User: The target is a RimJ/RimL family protein N-acetyltransferase from Sphingobium, possibly just one domain of it.

Target sequence: MFARTERLLLRPGWAEDAPALHRAWSDEAIARALPGHLAAATREDALRFLTRERGALSPWFLLFARTGGAPRLVGGCGIDGGSPGGLGGRPELAFWIARPFWGLGFATEAAGAVVRMARAAGIGPLVARPAAGNGAAGNVLRKIGFRSTGRRDGAAGSGAIAHMLFEDSGAAPVPVDSSHELYMDRAPIAA

Starting minibinder, 64 residues: MSKQELIDDVMILLTKKLREKFSERMEKMTPEQVEKLEKAFDDMMSNNEITHGQFVDSIEEVLN

Backbone model:
């Protein structure tokens, strides 16, 4: 499955993408913010992620800028399909943006497109679980129609990262102060 | 879309080996070839049943 937006081309990852994906994941803030915590992930881990069998409920895309020259990896966005015993079997949206591209609206652009495709394909309702206190990721989610449930997930205490549960409410996007994305450059654009 | 914009988009959908194979030939496309390639690209973007291999075959056909 492929898609395009105003500034991005979305395509499935390929084994050839493993070096670029590994380099992007070497940013500790991005790796820590992703599900499964990918700090110190190897190139082989990136290859395994790219070549993993995926069902119809688990589309995953790499995001490429539609600018001239060699392809530039901007980030990733996808859905991990629900399973019995997970978040009630609900599919989960995940996204990340490479650090050079933070604060430019790419996450909203990509995740919005992926959510629209998921709704058209009957995948849903979606959830998302950014790190608690990641205001940049929360703003992206609100812009594409998700709402915080107020539920936190994860250990409160030494070293564990709590996550805030968001749900796709189907409501129209709520305007948020767009300056939050510009002023929250210390938090990764990741959920 | 312009010829260069189409080439840039199509290159994103190609592996390194395929980019090397097609680069010079895409730069030399006639206007008729550009139109055919743009249609193949638009079809790929709009039809989830078109495989990547089928798209590559369409590029080869357009460029021959």
């Amino acid at each position: 499955m492929f898609a395009r937006t105003e500034r991005l081309l979305l395509r499935p990852g390929w084994a050839e993408d493993a070096p670029a994906l590994h380099r992007a994941w070497s940013d500790e803030a991005i790796a820590r913010a992703l599900p499964g915590h990918l700090a110190a992930a190897t190139r082989e881990d990136a290859l395994r992620f790219l070549t993993r069998e995926r069902g119809a409920l688990s589309p995953w895309f790499l995001l490429f800028a539609r600018t001239g020259g060699a392809p530039r990896l901007v980030g990733g966005c996808g859905i991990d399909g629900g399973s019995p015993g997970g978040l009630g079997g609900r599919p989960e949206l995940a996204f990340w943006i490479a650090r050079p591209f933070w604060g430019l609206g790419f996450a909203t652009e990509a995740a919005g497109a992926v959510v629209r495709m998921a709704r058209a394909a009957g995948i849903g309702p979606l959830v998302a679980r950014p790190a608690a206190g990641n205001g940049a990721a929360g703003n992206v989610l609100r812009k594409i129609g998700f709402r915080s449930t107020g539920r936190r997930d994860g250990a409160a205490g030494s070293g564990a990262i709590a996550h805030m549960l968001f749900e796709d409410s189907g409501a129209a996007p709520v305007p948020v102060d767009s300056s939050h994305e510009l002023y929250m450059d210390r938090a990764p654009i990741a959920a | 879309m312009s010829k260069q914009e189409l080439i840039d988009d199509v290159m994103i959908l190609l592996t390194k080996k395929l980019r090397e194979k097609f680069s010079e030939r895409m730069e030399k496309m006639t206007p008729e070839q550009v139109e055919k390639l743009e249609k193949a690209f638009d079809d790929m973007m709009s039809n989830n049943e078109i495989t990547h291999g089928q798209f590559v075959d369409s590029i080869e056909e357009v460029l021959n």

What site does the binder occupy?

Expert: All structures and binding outcomes here are computed, not measured. The site includes the target's N-terminal Phe2 and Arg4, strand residues Leu9, Arg11 and Phe64, nearby Trp14 and Glu16, and a loop running from Arg66 through Pro71. The binder meets it mainly with helices 1 and 3 and the turn into helix 2.

User: Each round changes the best design so far and is compared with it. Will the target be bound less tightly after Asp9Lys + Thr15Arg in the binder?

Expert: Yes, predicted binding is far weaker. In helix 1, Asp9 touches target Leu9 and forms a salt bridge with Arg66, whereas lysine lies against target Gly69, Ala70 and Pro71. Replacing the loop residue Thr15 keeps contact with target Trp14 but loses Glu16, and the binder shifts. Reversing the charge beside Arg66 may be costly, but the changes are not separated.

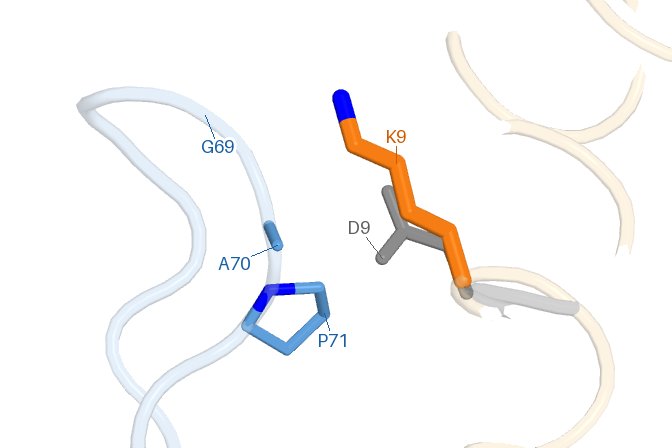
Binder Asp9Lys, with the old binder overlaid on the new pose, shows the old side chain in gray, the new in orange, and target Gly69, Ala70 and Pro71 in blue. Only one of the repeated predictions is pictured each time, with dashes for its possible hydrogen bonds; only those that persist from model to model count as bonds in the text.

User: If you tried Met45Gln, what outcome for binding would you anticipate?

Expert: A predicted improvement, and it is carried forward. Met45, in helix 3, rests against target Phe2, Ala3, Arg4 and Leu9, while glutamine keeps only Phe2. Target Arg4 switches its salt bridge from binder Asp42 to Asp9, and binder Phe41 gains contact with target Phe2. A polar side chain may suit this spot near an arginine better than a hydrophobic one.

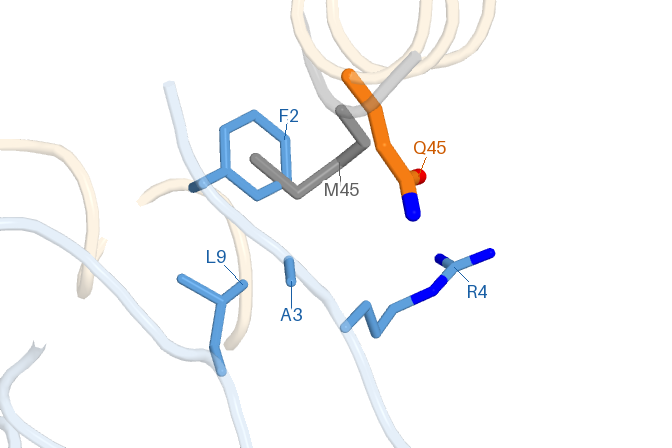
Binder Met45Gln is shown with target Phe2, Ala3, Arg4 and Leu9.

User: Rate His52Phe: helps, hurts, or neutral?

Expert: It hurts predicted binding. His52, in helix 4, sits against target Trp14, which phenylalanine only grazes, and binder Thr15 loses target Glu16. Histidine's smaller, polar ring may fit better beside the tryptophan.

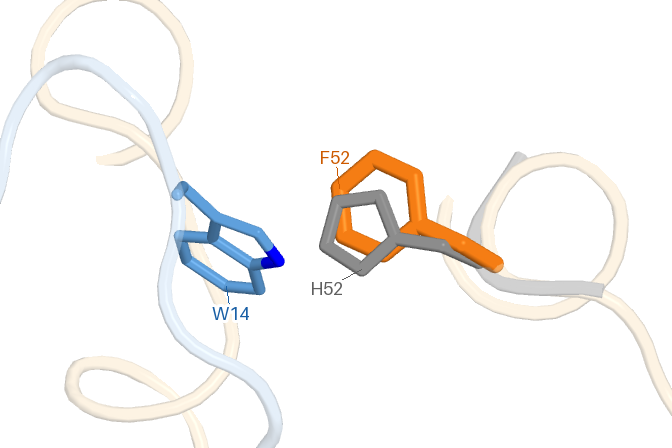
Binder His52Phe is shown with target Trp14.

User: Will the target be bound less tightly after Met11Phe + Ile12Ala?

Expert: Yes, much less tightly in the prediction. In helix 1, position 11 hardly reaches target Pro71 with either side chain. Ile12 nestles against target Leu9, Phe64 and Pro71; alanine loses Phe64 but keeps the backbone hydrogen bond to target Arg11. Binder Asp8 and Thr15 also lose target Thr67 and Glu16, respectively. An underfilled hydrophobic patch is a plausible cause, though either change could contribute.

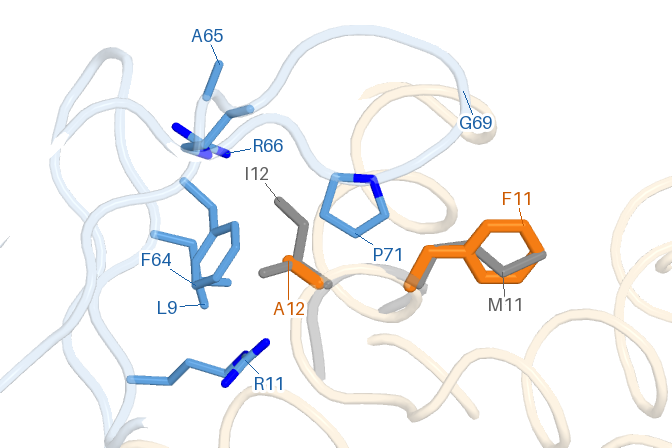
Binder Met11Phe + Ile12Ala is shown with target residues including Leu9, Arg11, Phe64 and Pro71.

User: What would you anticipate from Asp9Gly?

Expert: A large decline in predicted binding. Asp9 now forms salt bridges with target Arg4 and Arg66 and touches Leu9. With glycine, the binder cannot be placed reliably, so its contacts are unknown. Glycine removes the negative charge and tends to loosen helices, and either could matter.

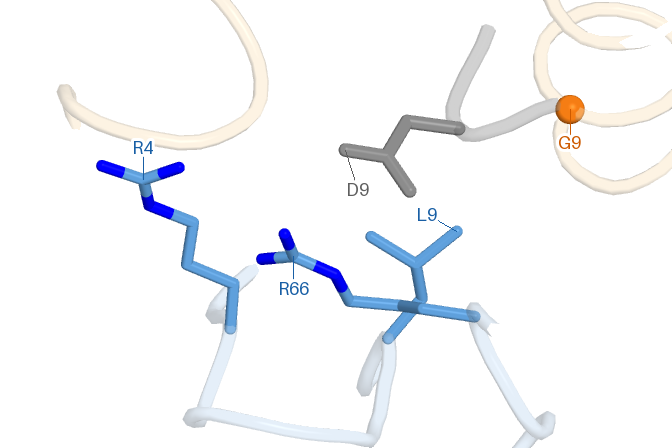
Binder Asp9Gly is shown with target Arg4, Leu9 and Arg66.

User: Does Asp8Ser + Thr15Phe help, hurt, or make no difference?

Expert: It hurts modelled binding badly. Asp8, in helix 1, touches target Thr67 and Gly68 and hydrogen-bonds to the latter's backbone, while Thr15 meets target Trp14 and Glu16. The variant has no trustworthy bound arrangement. Serine may be too short or phenylalanine too bulky, but neither is tested alone.

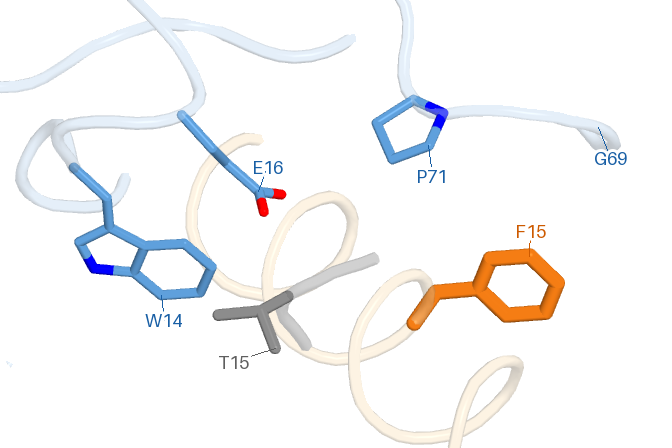
Binder Thr15Phe, with the variant overlaid on the earlier pose, is shown with target Trp14, Glu16, Gly69 and Pro71.

User: Will the target be bound less tightly after Met11Ser + Phe41Tyr?

Expert: No, it is predicted to be bound more tightly, and both changes join Gln45 in the best design so far. Phe41, in helix 3, contacts target Phe2, Arg4 and Leu9. Tyrosine gives up Leu9 but adds a hydrogen bond to Arg4. Ser11, like methionine, only brushes target Pro71. Binder Asp9 loses its bridge to target Arg4, and binder Ile12 loses Pro71. A ring bearing a hydroxyl plausibly suits a phenylalanine beside an arginine, though Ser11 may share the credit.

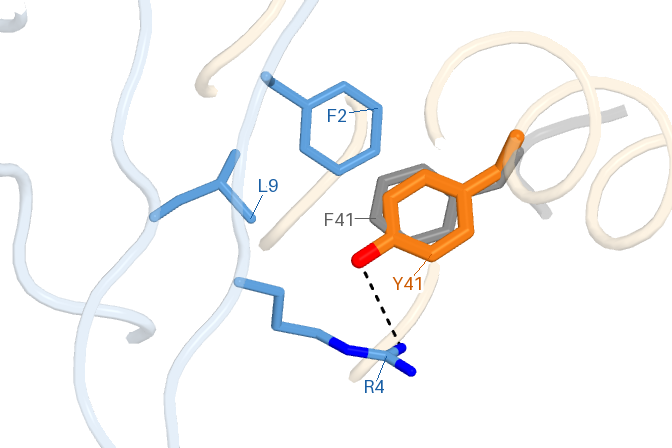
Binder Phe41Tyr is shown with target Phe2, Arg4 and Leu9.

User: If you tried Gln45Phe, what would you expect?

Expert: A steep decline in computed binding. Where glutamine touches only target Phe2, phenylalanine also covers Ala3, Arg4 and Leu9, like the original methionine. Binder Ile12 gains target Pro71 and binder His52 gains Phe2, but binder Tyr41 loses Phe2 and Thr15 loses target Glu16. Hydrophobic bulk here may compete with its neighbours for the same surface, so broader contact need not help.

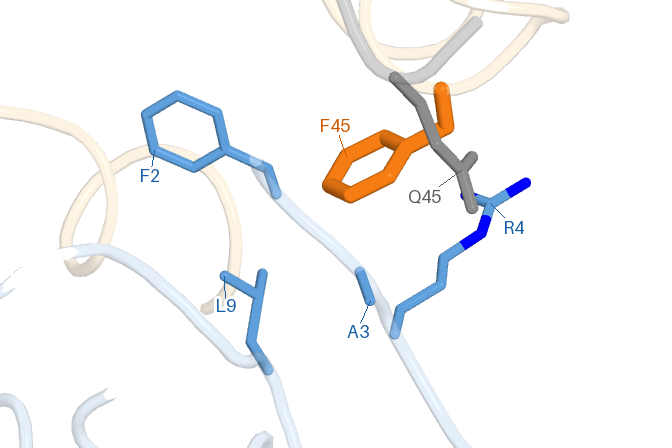
Binder Gln45Phe is shown with target Phe2, Ala3, Arg4 and Leu9.

User: Rate Asp8Gln + Leu14Ile: helps, hurts, or neutral?

Expert: It hurts predicted binding greatly. Gln8 keeps aspartate's contact with target Thr67, adding Arg66 and a hydrogen bond to the Gly69 backbone. Binder loop position 14 stays at the fringe of target Trp14 and Glu16. Binder Ile12 and Gln45 gain target Pro71 and Arg4, respectively. These contacts do not explain the decline.

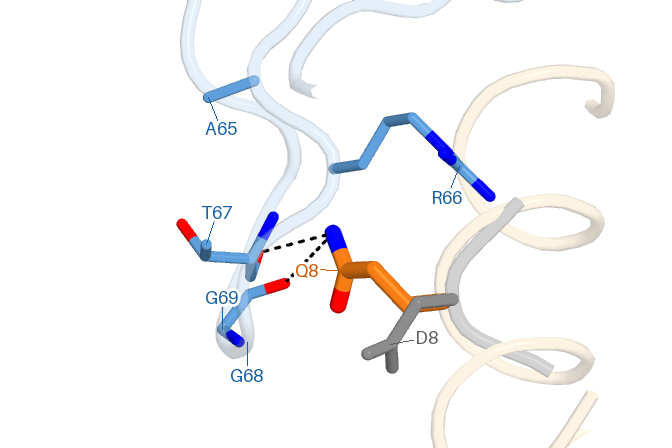
Binder Asp8Gln is shown with target Ala65 through Gly69.

User: Will the target be bound less tightly after Ile12Val?

Expert: Yes, far less tightly, as modelled. Valine keeps target Leu9, Phe64 and the backbone bond to Arg11, and adds Pro71. However, the binder shifts: its Asp8, Leu13 and Thr15 lose target Thr67, Leu9 and Glu16, respectively, while other contacts form. The shorter side chain may make the helix settle less favorably on the hydrophobic patch.

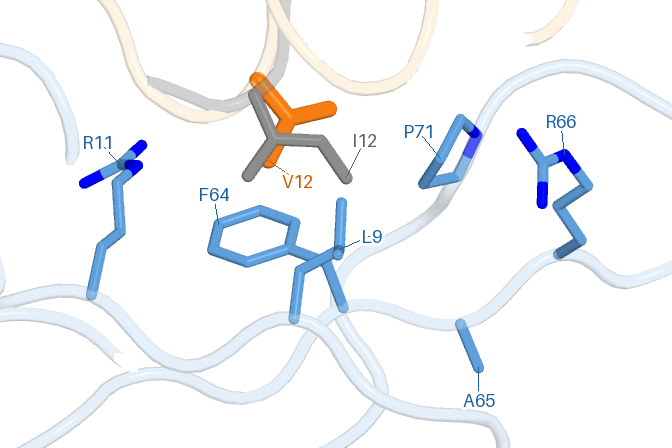
Binder Ile12Val is shown with target residues including Leu9, Arg11, Phe64 and Pro71.

User: What outcome would you anticipate for Asp9Glu + Ile50Met?

Expert: A large predicted decline. Glu9 preserves the salt bridge to target Arg66 but loses Leu9, while binder loop position 50 has no consistent target contact before or after. Binder Asp42 and Gln45 gain polar links to target Arg4, yet binder Asp8, Leu13 and Thr15 lose the same partners as in the previous round. Glutamate's extra length may disturb helix 1 despite the matching charge.

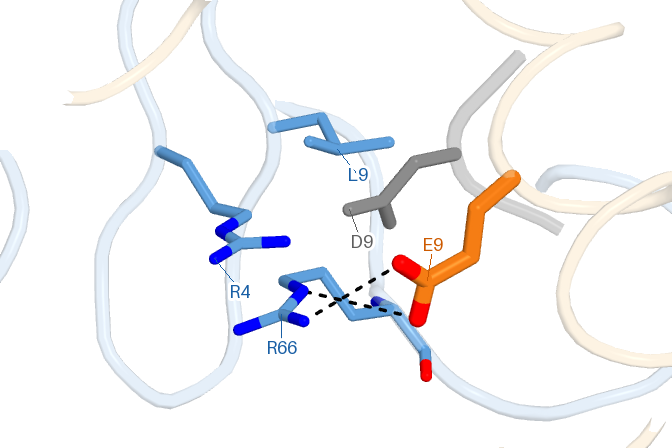
Binder Asp9Glu is shown with target Arg4, Leu9 and Arg66.

User: How does Thr15Asn rate: helpful, harmful, or neutral?

Expert: Very harmful to predicted binding. Asparagine keeps target Trp14 but loses Glu16. Binder Asp8 also loses target Thr67, although binder Ile12 and Gln45 gain contacts. Threonine's compact, branched shape may fit this loop position particularly well.

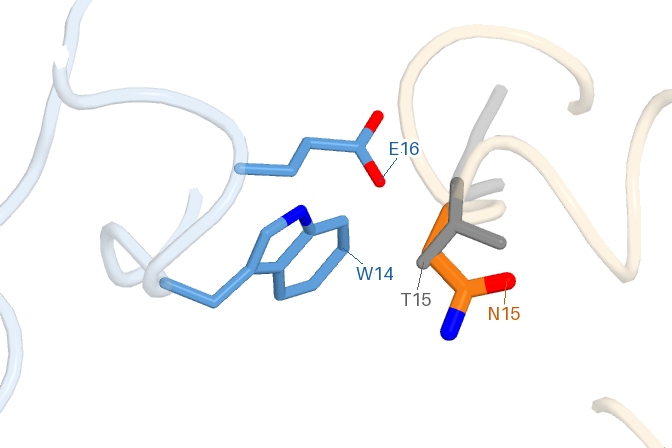
Binder Thr15Asn is shown with target Trp14 and Glu16.

User: Will the target be bound less tightly after Ile50Met alone?

Expert: No, about equally tightly in the prediction, and Ile50 stays. Neither side chain engages the target steadily. This points to Asp9Glu as the likely cause of the decline when the two are paired.

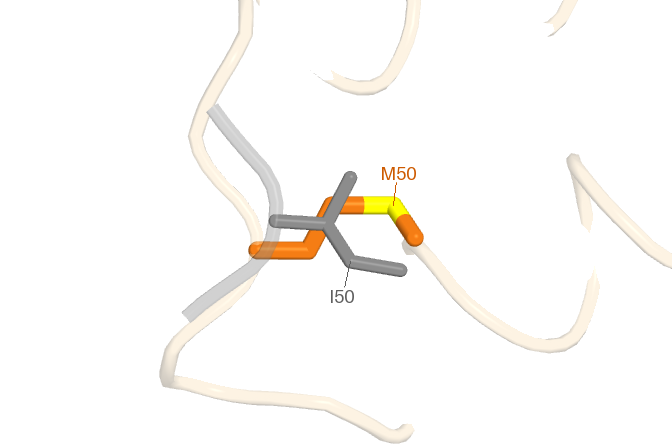
Binder Ile50Met is shown with no target residue near enough to draw.

User: If you tried Ile12Val + Leu14Met, what would you anticipate?

Expert: A sharp drop in expected binding. Valine again keeps isoleucine's contacts and adds target Pro71, and the binder shifts, with the same losses at its Asp8, Leu13 and Thr15. Met14, like leucine, scarcely meets target Trp14 and Glu16. The result resembles Ile12Val alone, with no apparent rescue.

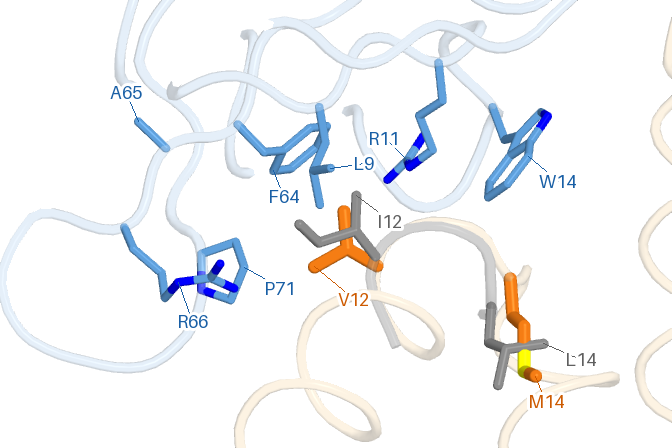
Binder Ile12Val + Leu14Met is shown with target residues including Leu9, Trp14, Phe64 and Pro71.

User: Rate Met44Phe + Gln45Thr: helps, hurts, or neutral?

Expert: Roughly neutral for predicted binding, so neither is kept. In helix 3, Phe44 touches target Phe2 as methionine does, while Thr45 trades Phe2 for contact and a hydrogen bond with target Arg4. Gains, including a salt bridge from binder Asp42 to Arg4, may offset losses. Binder Thr15 loses target Glu16 here too, so that loss does not always signal a decline.

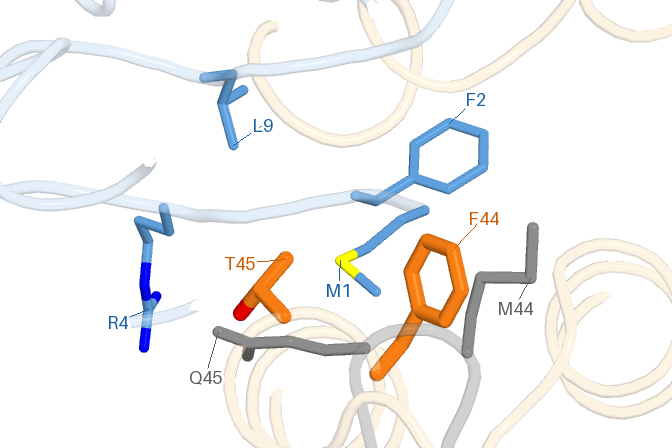
Binder Met44Phe + Gln45Thr is shown with target Met1, Phe2, Arg4 and Leu9.

User: Which design is best overall?

Expert: The one carrying Met11Ser + Phe41Tyr + Met45Gln. Its predicted binding is far better than the starting design's, and its interface is modelled with confidence.

Final sequence: MSKQELIDDVSILLTKKLREKFSERMEKMTPEQVEKLEKAYDDMQSNNEITHGQFVDSIEEVLN

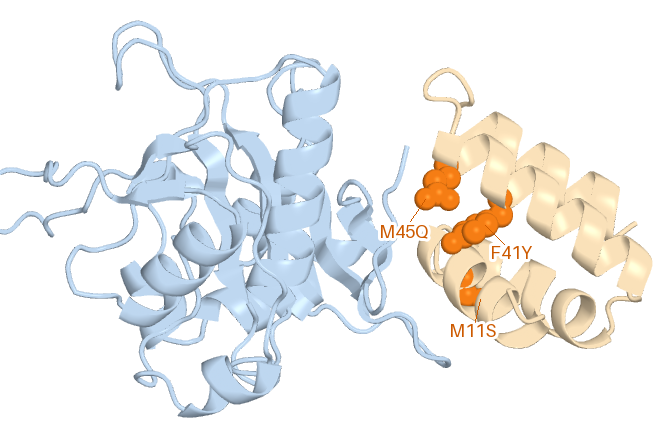
The final complex shows the target in pale blue and the binder in pale orange, with side chains that differ from the start as orange spheres.

User: What does this target want from a binder?

Expert: Along helix 1 and the following loop, the predictions favor a close fit: Ile12 against target Leu9 and Phe64, the short, acidic Asp9 beside target Arg66, and the compact Thr15 against target Trp14 and Glu16. They also prefer binder His52 to phenylalanine beside Trp14. Binder Asp8 seems worth keeping, though it is changed only in pairs. The binder's hydrophobic Leu13, and its Lys16 and Arg19 at target Glu16, also form part of the interface but go untested.

At target Phe2 and Arg4, the predictions favor mixed chemistry from helix 3: a hydrogen-bonding aromatic at 41, supported only together with Ser11, and a polar residue such as glutamine at 45. Positions 44 and 50 appear to tolerate the hydrophobic swaps tried. The predictions argue against shrinking binder Ile12, lengthening Asp9 or removing its negative charge, enlarging Thr15, and placing a large hydrophobic side chain at 45.